# Fitting a nanobody to a Brassica LOB domain

The nanobody in this design run covered a mostly helical face of a LOB domain-containing protein from Brassica. That surface offered exposed aromatic rings, a stretch of leucines and methionine, an acidic side chain and some accessible backbone.

Target sequence: MEALGTDTKHGRCCVCMVKNKICTRKCEFAAYFPNEMQGDYEAGTKLFGTPNIIRMMKLAPHEQKHLLASSILKEGAAWIRGGYGVI

Starting nanobody: EVQLVESGGGLVQPGGSLRLSCAASGVTSDYNAMGWFRQAPGKGREFVATHLSSIFDGRTNYADSVKGRFTISRDNAGNSVYLQMNSLRAEDTAVYYCLFRKLLLFGVAEQYDYWGQGTQVTVSS

In silico complex, binder last:
């Protein structure tokens, strides 16, 4: 049900939430940045910036988009949220 | 292989300034980040600042503890990064490590961390 309909009561994906847009089932980012990832996504946006994230996701081949999204979140966590500092 | 040479550490009085340098060689990827971490005795390694490569518009980020005092910059070729440290405090005393990280964003995922040997910064009267 996530990302279905034009005015869903479910949480928006991270991209739609930041852009203050209704998240539909056609949203190209919902599968990659579901609302549950908000904390990691916020770190990712601090590191890369939302325009860079969107550009990278649009340019990536379809079969690589999950890996790219995971990498964006991981980098944000590592650099911004102190993932290296726990060492 | 990427190799990093750090320099610029030393002993400085509180309120003083230092400029750290980190030169990278063997760089083969335009998708990268360079930055600084630090480690005080008995503590974990702490993020200080990062400077993304020009393909990310050279975006920078800082730890809250250093904002307004430290400035990260990167030369035009993108192979060297600098940390200007102003208004230094005793709590800035640490070994500062340069990090180069390959970002694999458009293909076979392979993420590489390359760390410098570290340079000691001591802030003491």
């Amino acid at each position: 049900m996530e990302a279905l309909g034009t005015d869903t009561k479910h949480g928006r994906c991270c991209v739609c939430m930041v852009k203050n847009k209704i998240c539909t089932r056609k949203c190209e980012f919902a599968a990659y940045f579901p609302n549950e990832m908000q904390g990691d996504y916020e770190a990712g946006t601090k590191l890369f910036g939302t325009p860079n994230i969107i550009r990278m996701m649009k340019l990536a081949p379809h079969e690589q988009k999950h890996l790219l999204a995971s990498s964006i979140l991981k980098e944000g966590a590592a650099w911004i949220r102190g993932g290296y500092g726990v060492i | 292989e990427v190799q990093l040479v750090e320099s610029g550490g030393g002993l400085v009085q509180p309120g003083g300034s230092l400029r750290l340098s980190c030169a990278a060689s063997g760089v083969t990827s335009d998708y990268n980040a360079m930055g600084w971490f630090r480690q005080a005795p008995g503590k974990g390694r702490e993020f200080v600042a990062t400077h993304l490569s020009s393909i990310f518009d050279g975006r920078t980020n800082y730890a809250d503890s250093v904002k307004g005092r430290f400035t990260i910059s990167r030369d035009n070729a993108g192979n060297s990064v600098y940390l200007q440290m102003n208004s230094l405090r005793a709590e800035d005393t640490a070994v500062y490590y340069c990090l180069f990280r390959k970002l694999l964003l458009f293909g076979v995922a392979e993420q590489y961390d390359y760390w410098g040997q570290g340079t000691q910064v001591t802030v003491s009267s």

All structures and binding outcomes here were computed, and none was checked by experiment. Numbering is sequential along each chain, rather than following an antibody scheme.

At the start, the binder's framework and nearby loop residues gathered around target W79 and Y84. CDR2 lay along target T45 to M56, while CDR3 reached from target E75 toward L68 and A60. A script chose the substitutions, applying each set to the running best.

## CDR2, CDR3 and the hydrophobic face

In the first variant, L to F at position 105 was predicted to keep binding steady. The ring rested on target M56 and L68, just as the leucine had, and gained no new partner. The starting design remained the running best.

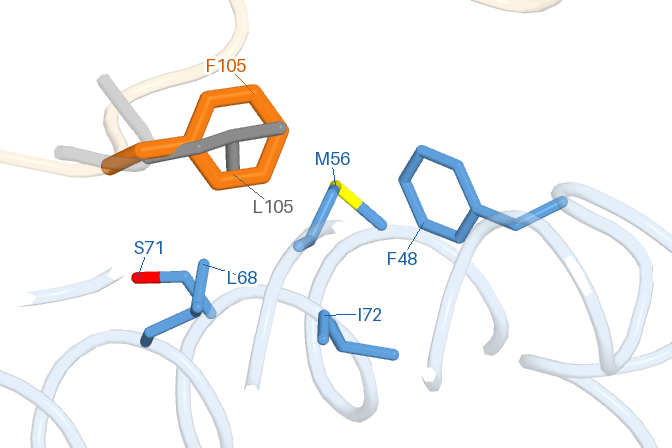
L to F at position 105 near target M56 and L68, with the old side chain gray, the new one orange and target residues blue. Only one of the repeated predictions is pictured each time, with dashes for its possible hydrogen bonds; the text counts only contacts that most of the models share.

The binder with F to S at position 56 and L to V at position 99 underperformed the running best in the prediction. Binder F56 had covered target F48 and M56, and binder L99 had touched target W79 and Y84. Shrinking both may have removed too much hydrophobic contact, but the variant could not be placed reliably.

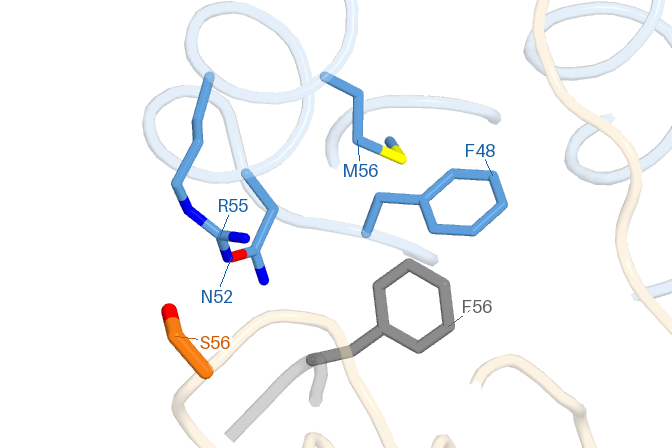
F to S at position 56, laid onto the earlier pose beside target F48, N52 and M56.

Together, G to S at position 35, L to Y at position 105 and A to S at position 109 made the modelled binder less sticky. The tyrosine met target S71 instead of M56 and L68, while both serines made little or no contact. The binder shifted, and its A33, F37 and F47 all left target W79, a plausible cost.

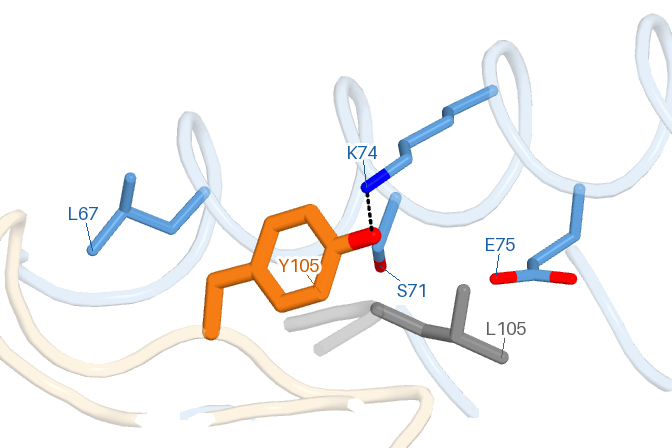
L to Y at position 105 near target S71 and E75, with the old binder laid onto the new pose.

Next, L to I at position 52 with L to V at position 103 lowered predicted binding. Both leucines had leaned on target F48. Their replacements branch closer to the backbone and may have fitted less well, though no dependable pose emerged to show it.

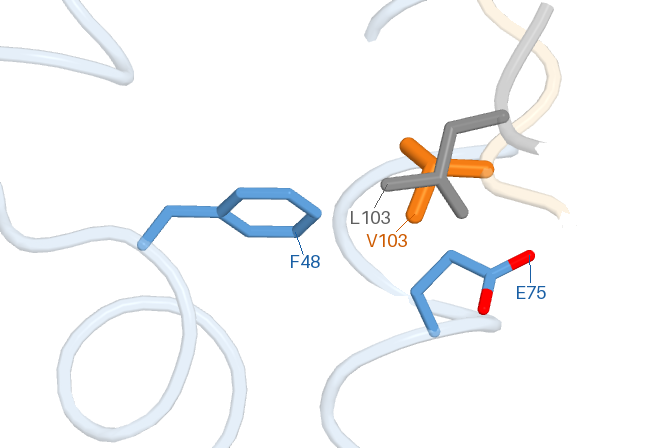
L to V at position 103 beside target F48 and E75.

The binder with only L to I at position 52 also fell short of the running best in the model. The isoleucine still touched target L47 and F48, but binder R59 and N61 lost their hydrogen bonds to the target's L47 backbone. Side-chain shape here seemed to affect how the neighbors sat.

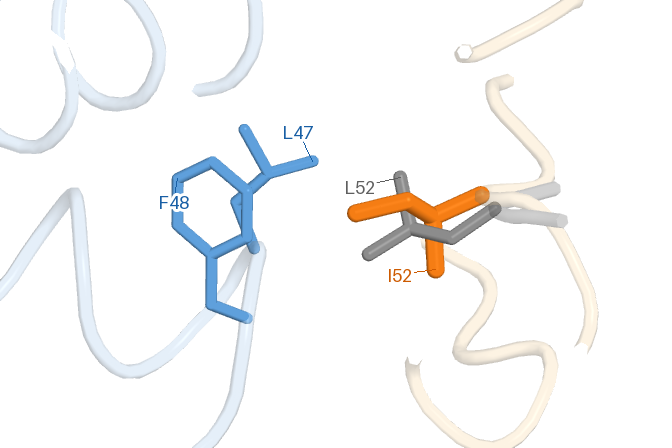
L to I at position 52 against target L47 and F48.

Pairing I to V at position 55 with F to L at position 106 made the binder stickier in the model. The valine kept a backbone hydrogen bond to target R55, and the leucine met target Q64 instead of M56 and A60. Binder K67 also moved away from target K46, perhaps easing repulsion between positive charges. This became the running best, with neither substitution separately credited.

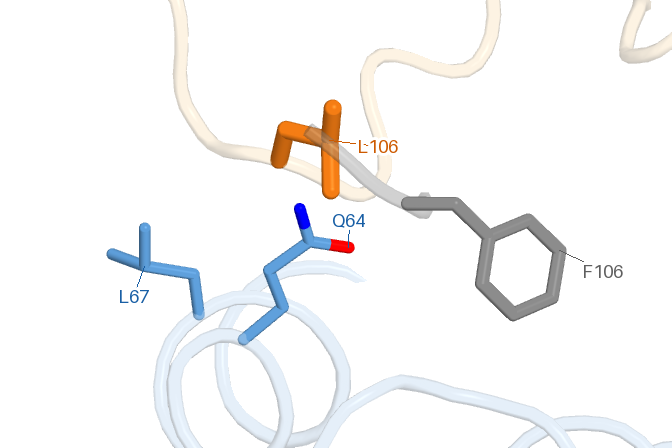
F to L at position 106 near target Q64 and L67, with the old binder laid onto the new pose.

## Along CDR3 and its base

Here D to S at position 113 raised predicted binding and was carried forward. The aspartate had hydrogen-bonded to target Y84, which the serine only grazed. However, binder F37 gained contact with target G82 and G85, and binder R45 also reached G85. A smaller, neutral residue may have let the framework settle closer.

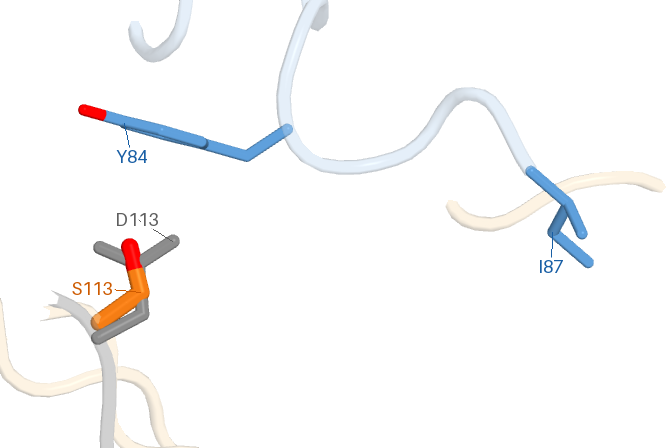
D to S at position 113 beside target Y84 and I87.

The binder with Q to Y at position 111 matched the running best in the prediction and was not kept. The glutamine's starting hydrogen bond to target E75 was already gone, and the tyrosine found no lasting contact either.

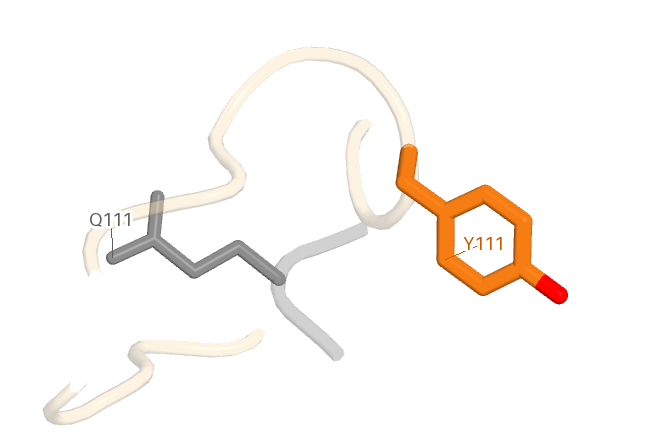
Q to Y at position 111, with the old binder laid onto the new pose and no target residue near enough to draw.

Combining D to G at position 57, L to I at position 105 and L to F at position 106 left the modelled binder no more or less sticky. Position 57 lost only a faint contact with target N52, the isoleucine retained target L68, and the phenylalanine skimmed target A60, P61 and Q64. The running best stayed in place.

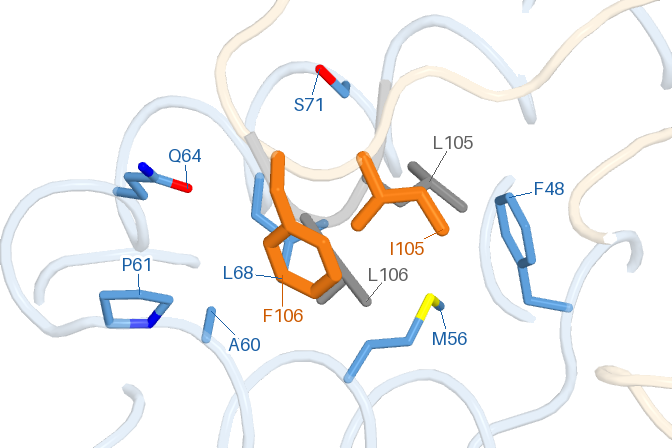
L to I at position 105 and L to F at position 106 near target A60, Q64 and L68.

## Around target F48 and W79

The combination of T to H at position 50, V to I at position 55 and F to V at position 56 sharply lowered predicted binding. Valine gave up the ring's contacts with target F48 and M56 and the backbone hydrogen bond to target N52. Position 55 lost its bond to target R55. The bulkier histidine touched target L47 as well as W79 and may have displaced CDR2, but no substitution was isolated.

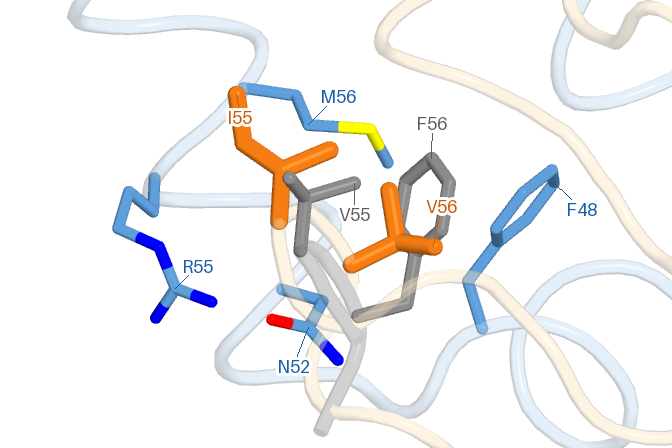
F to V at position 56 and V to I at position 55 near target N52, R55 and M56.

The binder with L to G at position 105 was predicted to match the running best, which was retained. Removing the side chain erased its contacts with target M56 and L68, so the leucine had apparently contributed little.

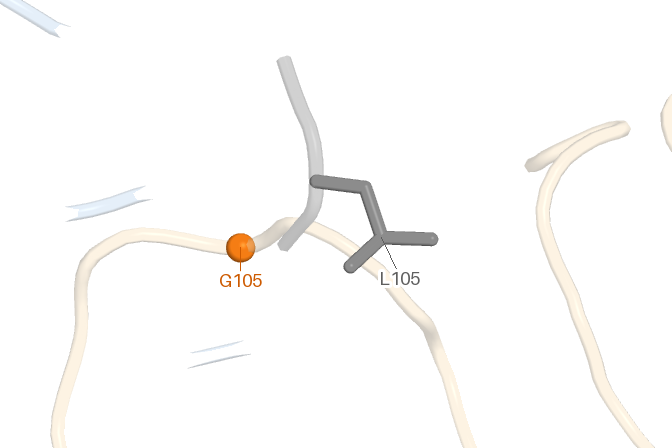
L to G at position 105, with the old binder laid onto the new pose and no target residue within drawing range.

A variant with G to I at position 35, L to F at position 103 and G to S at position 107 was less sticky in the model. The phenylalanine added target L47 to its contacts with F48 and E75, while the other two hardly touched the target. The pose moved, pulling binder A33 and F37 off target W79, which may have outweighed the gain.

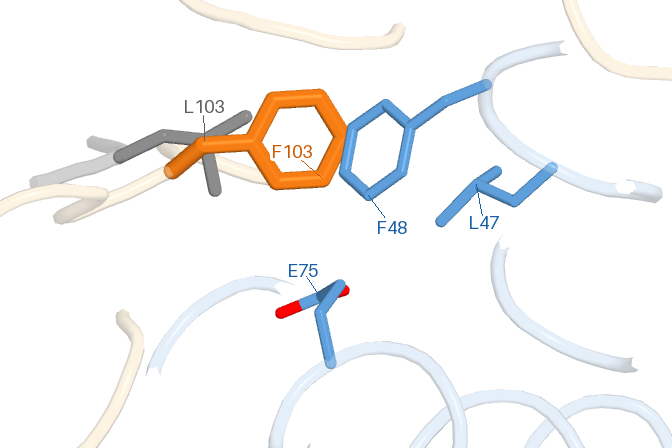
L to F at position 103 among target L47, F48 and E75.

Here R to M at position 59 with L to Y at position 99 lowered predicted binding. The arginine had hydrogen-bonded to the backbone of target T45, K46 and L47, which a methionine side chain cannot do in the same way. The binder docked differently, with the methionine on target N52 and R55 and the tyrosine on target L47, away from W79 and Y84.

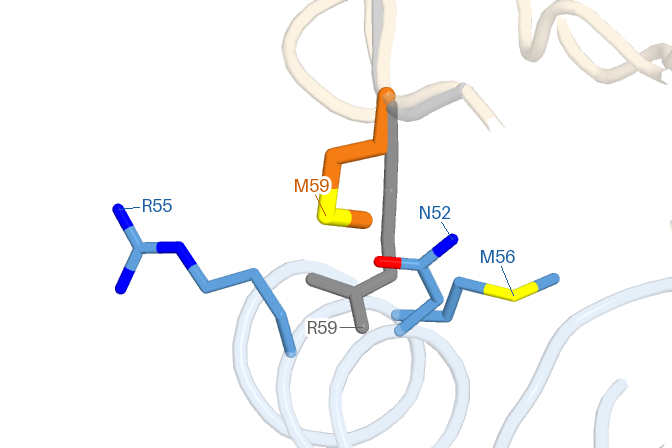
R to M at position 59 near target N52 and R55, with the old binder laid onto the new pose.

The binder with G to A at position 35, F to L at position 56 and R to F at position 101 fell far below the running best in the prediction. Losing the arginine removed a salt bridge to target E75 and a hydrogen bond to target Y84, a likely contributor. The alanine touched target W79 and the leucine lost target F48. As the pose shifted, the framework also left target G82 and G85.

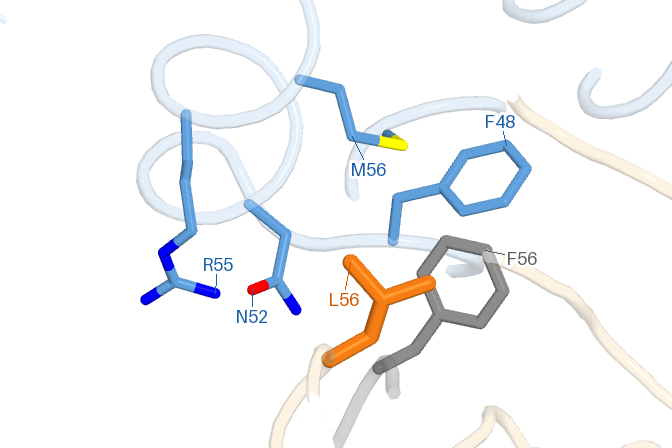
F to L at position 56 beside target F48, N52 and M56.

Introducing L to D at position 103, G to D at position 107 and S to W at position 113 made the modelled binder less sticky. Neither aspartate held a contact, and a negative charge at 103 would be a poor partner for target F48 and E75. The tryptophan reached target A78, W79 and Y84, but the binder shifted and its framework lost target G85, consistent with crowding.

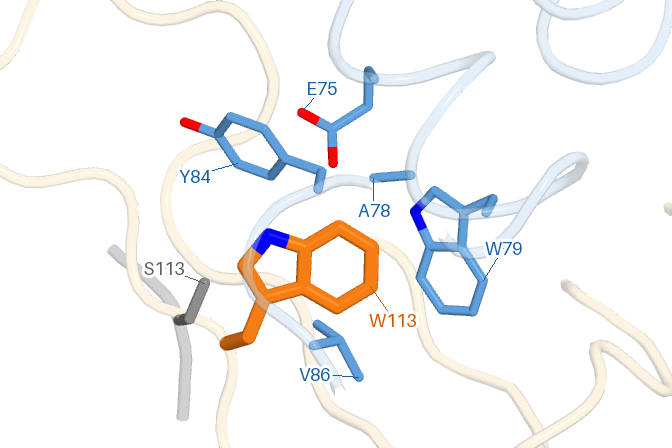
S to W at position 113 against target A78, W79 and Y84.

## The CDR3 tip and neighboring loops

Together, Y to R at position 31, L to D at position 104 and L to F at position 105 raised predicted binding, giving a new running best. The phenylalanine nestled among target F48, L68, S71, I72 and E75, and binder L106 gained target L67 and L68. The arginine brushed target M56, and the aspartate made no stable contact. Since the same phenylalanine had made no clear difference earlier, its broader fit probably depended on other substitutions, made here or already carried forward.

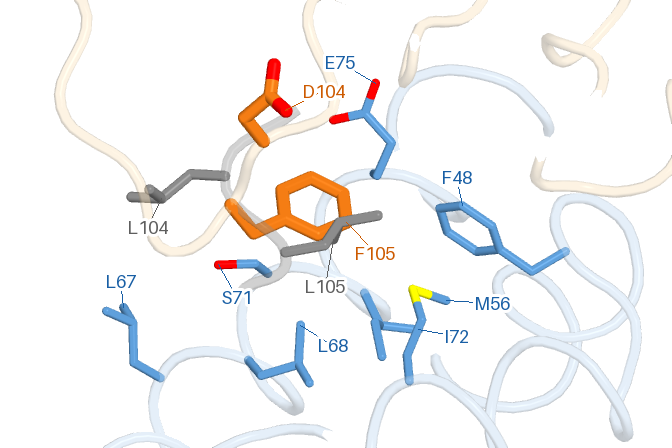
L to F at position 105 and L to D at position 104 near target F48, L68, I72 and E75.

The binder with D to N at position 57 and L to A at position 99 was predicted to underperform the running best by a wide margin. Position 57 had only fleeting contacts before and after, whereas the alanine lost target Y84 and scarcely reached W79. An unfilled space there could explain the shifted pose, although the lost charge at 57 might also have mattered.

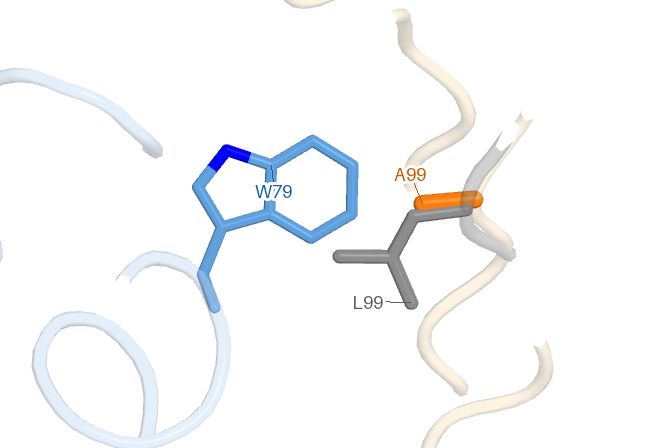
L to A at position 99 near target W79, with the old binder laid onto the new pose.

Swapping F to I at position 56 and R to K at position 59 left the modelled binder about as sticky as before, and the pair was not kept. The isoleucine preserved the backbone bond to target N52 but lost the ring's packing. The lysine lay along target L47, F48 and G49 without the arginine's hydrogen bonds. New contacts from binder T50 and N61 may have compensated, and neither original side chain appeared indispensable.

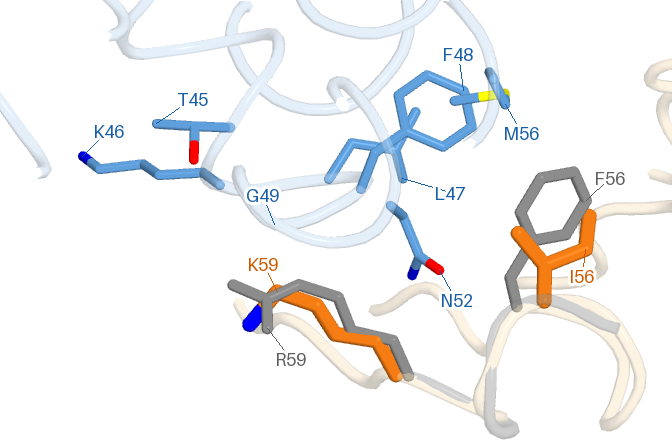
R to K at position 59 and F to I at position 56 along target L47, F48, G49 and N52.

## What this surface wants

The best design overall carried R31, V55, D104, F105, L106 and S113. It had a confidently modelled interface and was predicted to bind far better than the start.

Final nanobody: EVQLVESGGGLVQPGGSLRLSCAASGVTSDRNAMGWFRQAPGKGREFVATHLSSVFDGRTNYADSVKGRFTISRDNAGNSVYLQMNSLRAEDTAVYYCLFRKLDFLGVAEQYSYWGQGTQVTVSS

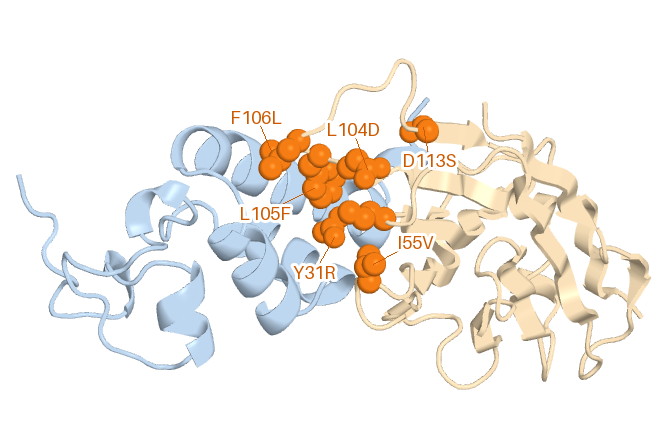
The final complex, with the target pale blue, the binder pale orange and side chains that differ from the start shown as orange spheres.

The predictions favored hydrophobic cover for target W79 and Y84, supplied by binder A33, F37, F47, L99 and W115. Beside that patch, they favored a small, neutral residue at 113 and an arginine at 101 to pair with target E75. Every variant that replaced binder G35 or L99 fared worse, although always alongside other substitutions.

Around target F48, the models favored leucines at binder positions 52 and 103. Position 59 suited a long, positive side chain, and 56 a sizeable hydrophobic one, with phenylalanine making the most contacts. At the CDR3 tip, F105 and L106 covered the target's L68 helix well when accompanied by the other retained substitutions.

The predictions argued against isoleucine at 52 and, less directly, against an acid at 103, bulk at 113 or losing the charge at 101. Above all, they disfavored local gains that came with the framework slipping off target W79, Y84 and G85.